Q: The target is a phosphatidylethanolamine-binding protein from Lichtheimiaceae: MPLLTSEMNIELALKKAHIIPKFIPENFSSTTLLEIKYANDQDVALGNELNLQDTINPPDIFFLPADESEFYTLMLIDPDAPSAQDNHYSPFRHWIVTDIPGSSSQINGNTSNQLSSYYKPSPPKGTGFHRYIFFLYKQKGGKLDINNTSIPESRAKFDFQQFAKDNQLTLVGVNFFKASS

The starting minibinder is: MTIEELTEYFIGDEEAMDRFVSRFAPEEEAEQARALFRRYKRTGKAVDRRYLRLLLKHLLKIYYDAYMEENR

Backbone model:
């Protein structure tokens, strides 16, 4: 018999990658599975290495919502820009999609409400592995108020945790991969 | 059988799927799998198949070694 539950499996991967506790609280419990498929059958699988050539275009993302009546926000963040040991451009904002209906839980490059368009992973040569972390949030109180929601034009130093707090987003799912050039 | 092949096998065989989730998965997730299977069986929609596949693949990633050991 395996010793792990689904929650423990995800938590251990996040701790091994040092995503818990730095970006996610230690008591986080995933309630939403997040399937992420890049080109050439390259699935994101809790910290596996992907080839950059397969990440040029947005992935096909599918999630199993706990509540189909809610709306969701997806973010893609690199905390290792330009490198893990010198991350002065971090957190780097690669993608933000808002107002994803739980009743239509698929996300791709054609999805509406892309607050920040997909910017392909582009780790500089010689900087080692970068973690590319997908955060899925549940929106509290329905759709975001786009008239009062703005983000800086620059993708660097994007405080995604403060953005989530300001918009009352609750983290429900996480997946991630690593890539280097 | 690989995890992918076993996932497809379970999607096609409700009794086999139910034996797997009943034996290895926590009750809440076992009930979720049964509900997704019933939904897919009722609707025949590709999206419902994909929900079921996602949950089953996830459970197999956790319990595959134990399942294969027990079912040699």
């Amino acid at each position: 018999m395996p010793l792990l539950t689904s929650e423990m499996n995800i938590e251990l991967a996040l701790k091994k990658a040092h995503i818990i506790p730095k970006f996610i609280p230690e008591n986080f419990s995933s309630t939403t599975l997040l399937e992420i498929k890049y080109a050439n059958d390259q699935d994101v699988a809790l910290g596996n290495e992907l080839n950059l050539q397969d990440t040029i275009n947005p992935p096909d993302i599918f999630f199993l919502p706990a509540d189909e009546s809610e709306f969701y926000t997806l973010m893609l963040i690199d905390p290792d820009a330009p490198s893990a040991q010198d991350n002065h451009y971090s957190p780097f904002r690669h993608w933000i999609v808002t107002d994803i209906p739980g009743s239509s839980s698929q996300i791709n490059g054609n999805t509406s409400n892309q607050l920040s368009s997909y910017y392909k992973p582009s780790p500089p040569k010689g900087t080692g592995f970068h973690r590319y972390i997908f955060f899925l949030y549940k929106q509290k109180g329905g759709k975001l108020d786009i008239n009062n929601t703005s983000i800086p034009e620059s993708r660097a130093k994007f405080d995604f945790q403060q953005f989530a707090k300001d918009n009352q987003l609750t983290l429900v799912g996480v997946n991630f991969f690593k890539a280097s050039s | 059988m690989t995890i992918e092949e076993l996932t497809e096998y379970f999607i096609g065989d409700e009794e086999a799927m139910d034996r797997f989730v009943s034996r290895f998965a926590p009750e809440e997730e076992a009930e979720q799998a049964r509900a997704l299977f019933r939904r897919y069986k009722r609707t025949g929609k590709a999206v419902d198949r994909r929900y079921l596949r996602l949950l089953l693949k996830h459970l197999l990633k956790i319990y595959y070694d134990a399942y294969m050991e027990e079912n040699r």

A: All structures and effects described here are computed from models of the binding interface, not measured.

Q: What does the binder mutation R50W do?

A: Predicted affinity decreases sharply. R50, on the binder's fourth helix, forms salt bridges with the target's E35 and D60 and rests against its F62. With tryptophan, no reliable bound structure emerges. A bulky, neutral ring probably suits this acidic patch poorly. The starting design remains the parent sequence.

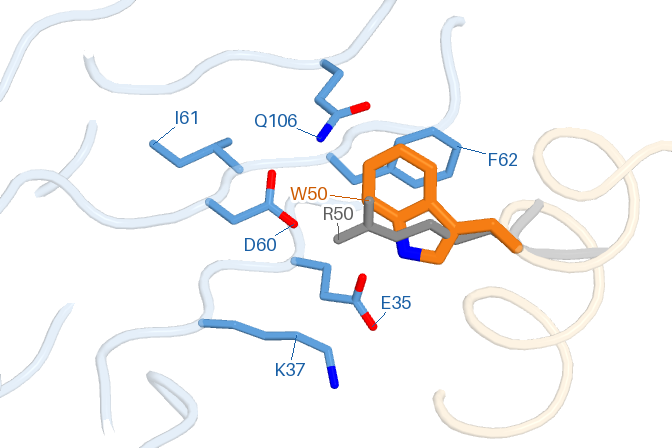
R50W overlaid on the parent's pose near E35, D60 and F62, with the old side chain gray, the new one orange and target residues blue. These views use one predicted model apiece and draw its polar contacts as dashes; a bond that most other predictions lack is treated as absent in the text.

Q: What about L36P, in the third helix?

A: It lowers predicted affinity. L36 lies against the target's L64, whereas the proline design has no dependable placement. Proline shortens the side chain and lacks a backbone NH, so it may disturb both the contact and the helix.

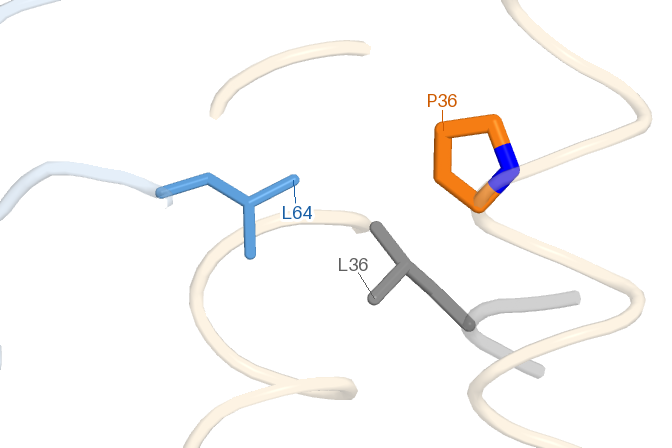
L36P beside the target's L64.

Q: And Q32M, one turn earlier?

A: There is a large decrease in predicted affinity. Q32 only grazes the target's L64, and the binding mode becomes uncertain with methionine. So faint a contact does not explain the loss.

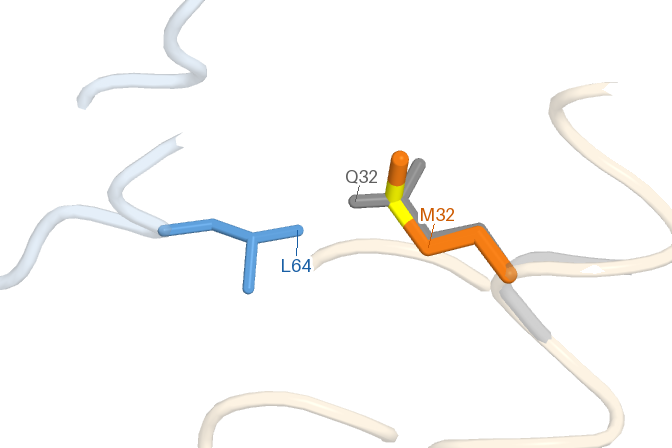
Q32M superimposed on the parent's pose, near the target's L64.

Q: How does R39K compare?

A: Predicted affinity decreases. R39, also in the third helix, forms a salt bridge with the target's E68, and the lysine design cannot be placed with confidence. The charge is unchanged, so arginine's longer reach or broader hydrogen-bonding group may matter.

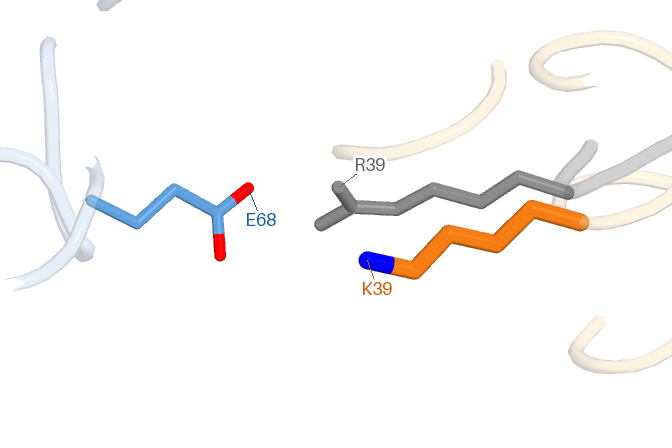
R39K and the target's E68.

Q: What happens with L36I?

A: Predicted affinity falls steeply, and the model settles on no trustworthy complex. Isoleucine is just as hydrophobic as leucine but branches nearer the backbone. Together with the proline result, this suggests that leucine's shape against the target's L64, or its preference for helices, is important.

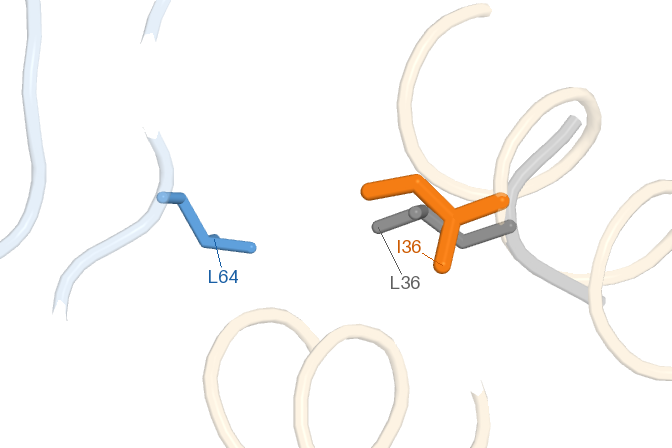
L36I next to the target's L64.

Q: What comes of F24L and R53Q together?

A: The pair decreases predicted affinity. F24, in the second helix, brushes the target's P2, while R53, in the fourth, pairs with the target's E35 but sits near its like-charged K37. Neither replacement keeps a consistent contact. The binder's K57 switches from the target's D43 to E35, R50 gains a hydrogen bond to the target's Q106, and H58 leaves the target's I10. Neither mutation can be blamed individually.

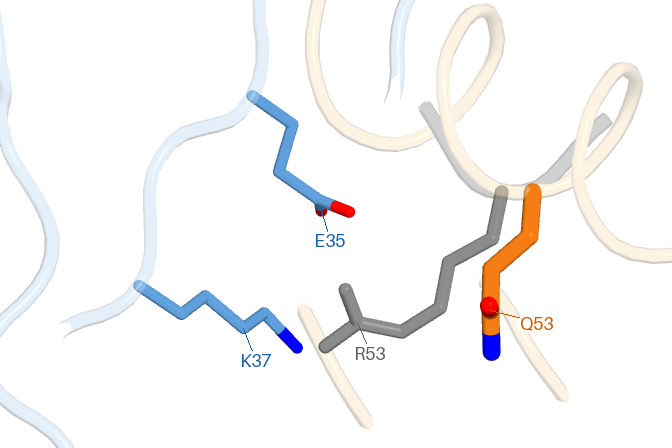
R53Q with the target's E35 and K37.

Q: And H58N with L59I, both in the fourth helix?

A: Predicted affinity drops greatly, leaving the docking unresolved. In the parent sequence, H58 hydrogen-bonds to the target's S6 and fits against S6, I10 and L33, while L59 has no lasting target contact. Losing the histidine ring is a plausible cause, though isoleucine could also unsettle the helix.

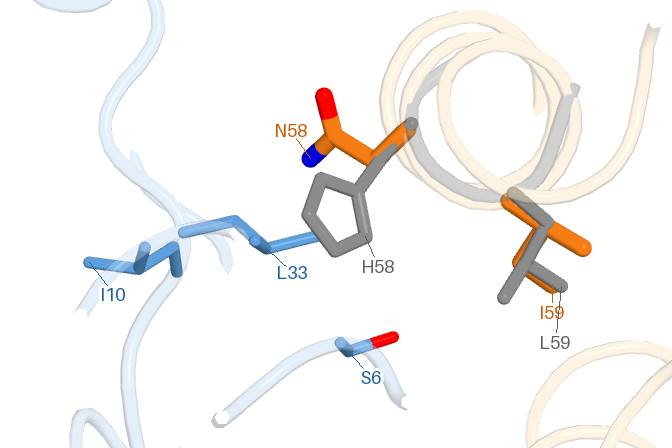
H58N and L59I laid onto the parent's pose, with the target's S6, I10 and L33.

Q: What is the effect of R50Q?

A: Predicted affinity decreases, though less than with tryptophan. Glutamine still touches the target's F62 but loses the salt bridges to E35 and D60. The binder's K57 picks up E35 and Y51 shifts toward the target's E68 and G102, while E29 loses its hydrogen bond to the target's S6 and L36 parts from L64. A slender side chain seems to fit, but without replacing the charge.

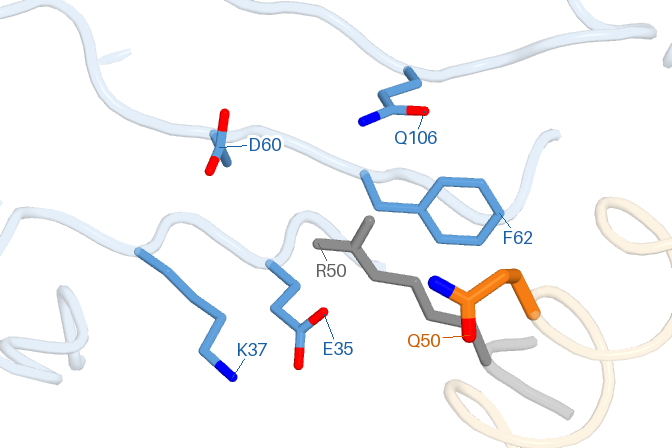
R50Q among the target's E35, D60 and F62.

Q: How about L54K plus I62L?

A: A large decrease in predicted affinity follows, with no credible bound arrangement. Both sit on the fourth helix: L54 nestles among the target's L33, E35, F62 and F63, and I62 against its L4, S6 and N9. Burying lysine in a mostly hydrophobic site is probably costly, but the two effects cannot be separated.

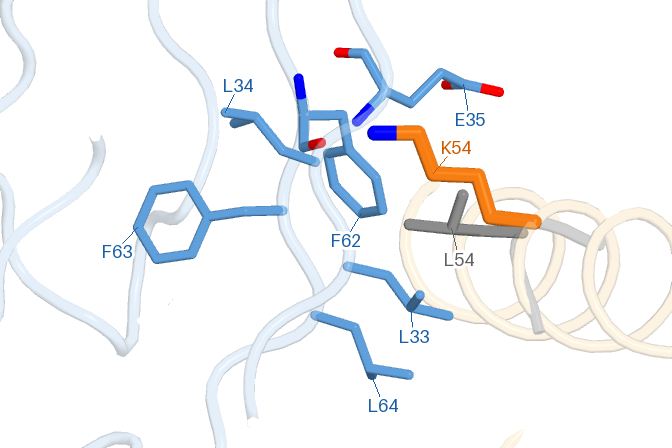
L54K overlaid on the parent's pose, amid the target's L33, E35, F62 and F63.

Q: What does I62E do?

A: It strongly decreases predicted affinity, and the binder's position becomes uncertain. Glutamate puts a charge where isoleucine covers the target's L4, S6 and N9, which likely sacrifices useful nonpolar packing.

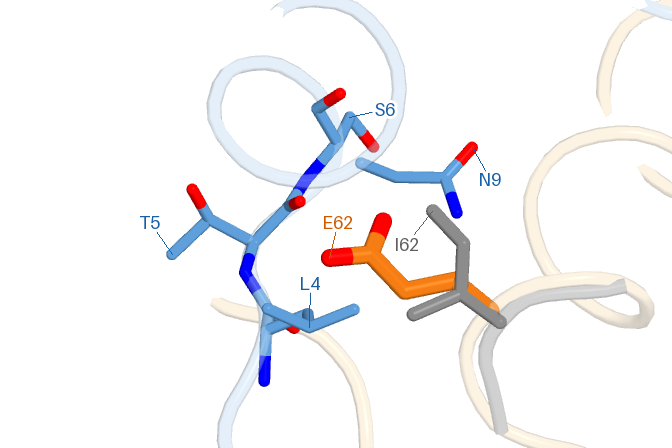
I62E placed on the parent's pose, by the target's L4, S6 and N9.

Q: And R50Y?

A: Predicted affinity decreases heavily, without a convincing complex. Tyrosine cannot reproduce arginine's salt bridges to the target's E35 and D60. All three neutral replacements fare worse and the aromatic ones worst, suggesting that the site rewards both positive charge and flexibility.

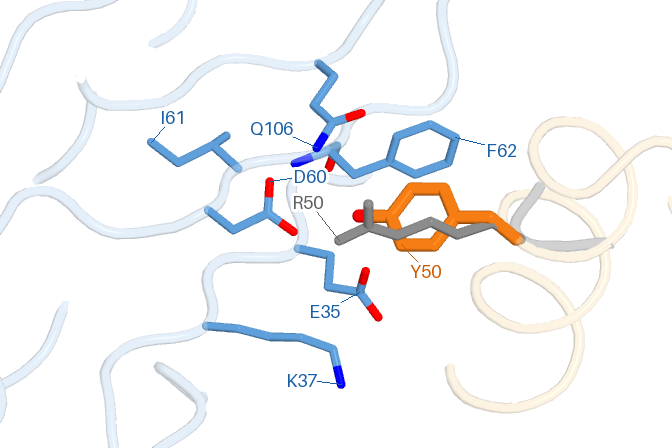
R50Y superimposed on the parent's pose, near the target's E35, D60 and F62.

Q: What happens with H58E?

A: The decrease in predicted affinity is large, and no binding mode stands out. Glutamate can accept hydrogen bonds, but like asparagine it lacks the ring that lies against the target's S6, I10 and L33. Polarity alone appears insufficient here.

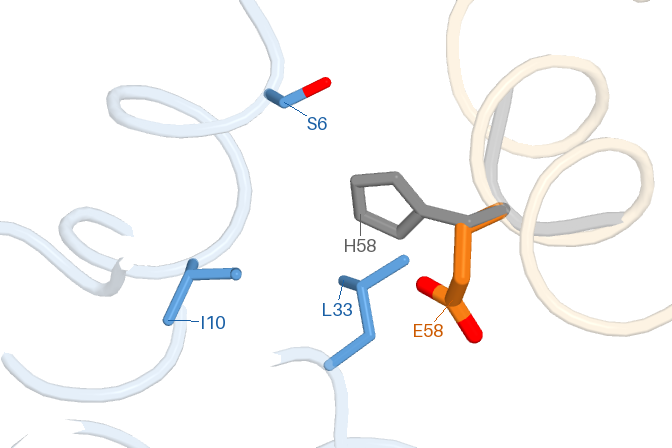
H58E on the parent's pose, with the target's S6, I10 and L33.

Q: What about L55E, on the same helix?

A: Predicted affinity goes far down, with no reliable docking. L55 only skims the target's L33 and L64, so its direct contacts explain little. A charge may be unwelcome beside these leucines, or L55 may support the binder's own fold.

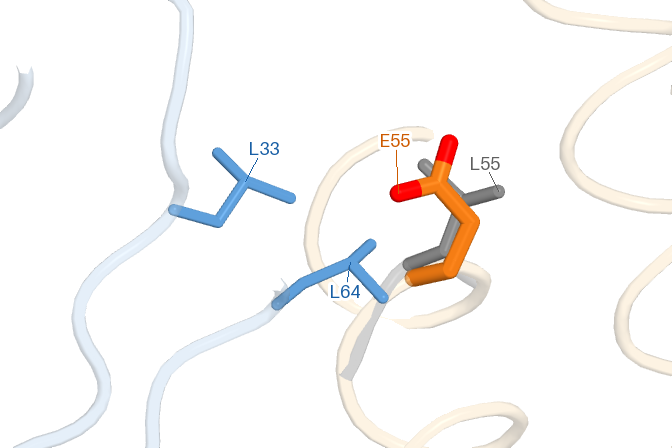
L55E overlaid on the parent's pose, near the target's L33 and L64.

Q: How do R23V and Q32R fare together?

A: Predicted affinity increases. R23, in the second helix, only just reaches the target's M1, and valine makes no persistent contact. R32 packs against the target's L64, which glutamine merely grazed, while the binder's R53 loses its salt bridge to E35. The closer packing may help, but methionine's result argues against hydrophobicity alone, and neither mutation is tested separately. Both enter the parent sequence.

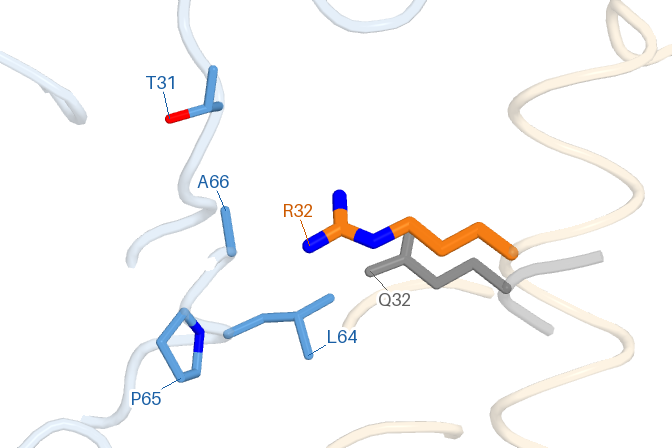
Q32R alongside the target's T31, L64, P65 and A66.

Q: What does I62E do in this new parent sequence?

A: Again, predicted affinity decreases sharply. This time there is a modelled arrangement to inspect: glutamate touches the target's T5 and S6 and hydrogen-bonds to the S6 backbone, but abandons L4 and N9. The binder's P26, E29 and H58 also lose contacts with the target's T5, S6 backbone and I10, respectively. The new hydrogen bond apparently cannot make up for these losses.

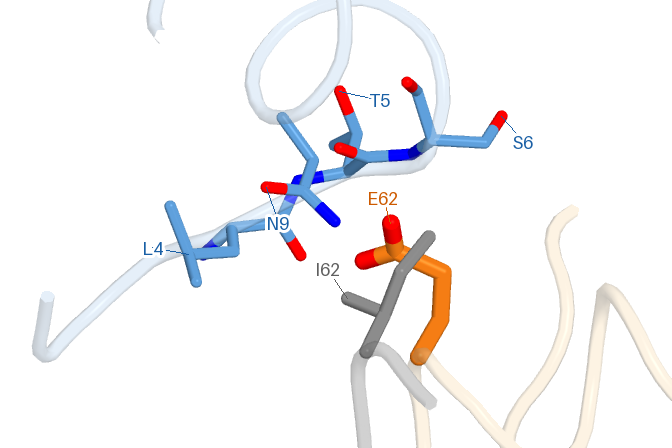
I62E with the target's L4, T5, S6 and N9.

Q: And V47F combined with L55Y?

A: They bring a steep decrease in predicted affinity and leave the complex ill-defined. On the fourth helix, V47 rests on the target's F62 and L55 lies at the fringe of its L33 and L64. The larger rings may crowd the interface, though either could be responsible.

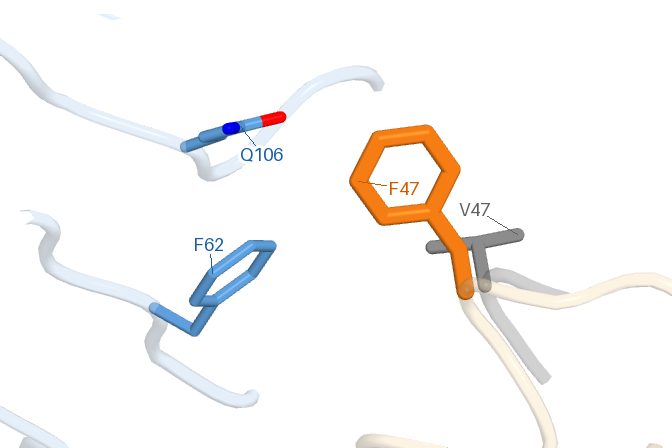
V47F near the target's F62 and Q106.

Q: What is the result of Y51R, in that same helix?

A: It increases predicted affinity. Tyrosine packs against the target's F62, L64 and P65 and hydrogen-bonds to S105. Arginine gives up P65 but keeps the rest, adding a salt bridge and packing with E68 and hydrogen bonds to the G102 and S103 backbone. The binder's L54 also gains contact with L64. Arginine's long stem seems to preserve the packing while its charged tip reaches polar partners. Y51R joins the parent sequence.

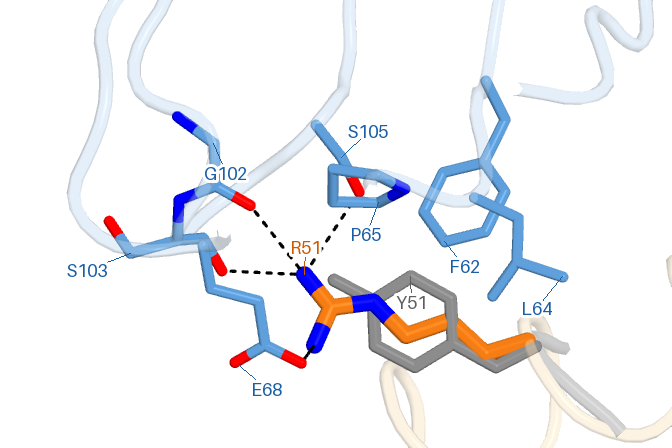
Y51R with the target's F62, L64, E68, G102, S103 and S105.

Q: And V47I?

A: Predicted affinity increases. Isoleucine keeps valine's contact with the target's F62 and extends to S104. The binder's R51 loses its packing on the target's E68 and its hydrogen bonds to G102 and S105, but retains the salt bridge. A modest extension probably fills this spot better, and the mutation is kept.

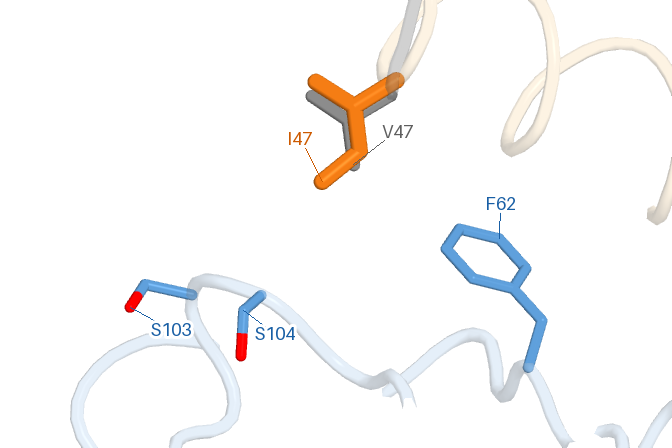
V47I beside the target's F62, S103 and S104.

Q: Which design is best overall?

A: The one carrying R23V, Q32R, V47I and Y51R, whose predicted affinity is far above that of the start, with a confidently modelled interface: MTIEELTEYFIGDEEAMDRFVSVFAPEEEAERARALFRRYKRTGKAIDRRRLRLLLKHLLKIYYDAYMEENR

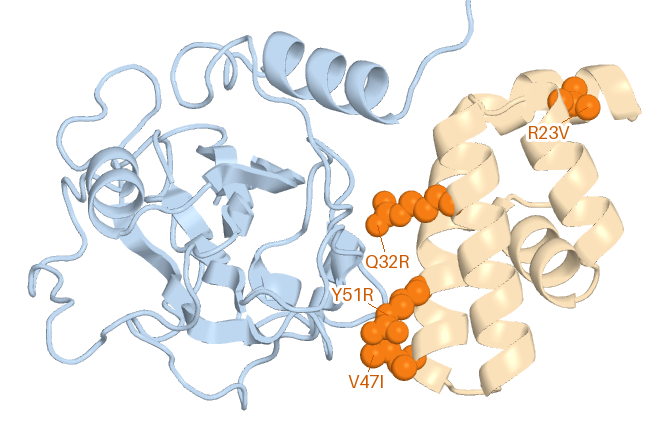
The final complex, with the target pale blue, the binder pale orange and the side chains that differ from the start as orange spheres.

Q: What does this target want from a binder?

A: The predictions favor close packing over the target's F62 and L64, using leucine at binder positions 36 and 54 and isoleucine at 47. Around that patch they favor arginines: R50 for the target's E35 and D60, and R39 and R51 for its E68. The binder's R32 adds packing on L64 and, in the final model, hydrogen bonds to the L64 and P65 backbone, though its benefit is seen only together with R23V. Near the target's N-terminus, the preferred binder residues are histidine at 58, against S6 and L33, and isoleucine at 62, against L4, S6 and N9.

The predictions disfavor neutral and especially aromatic residues at binder position 50, glutamate at 55, 58 or 62, methionine at 32 and proline at 36. Lysine at 54 and aromatics at 47 and 55 are also suspect, though tested only in pairs. Even conservative swaps such as L36I and R39K decrease predicted affinity, so shape appears to matter as well as chemical class.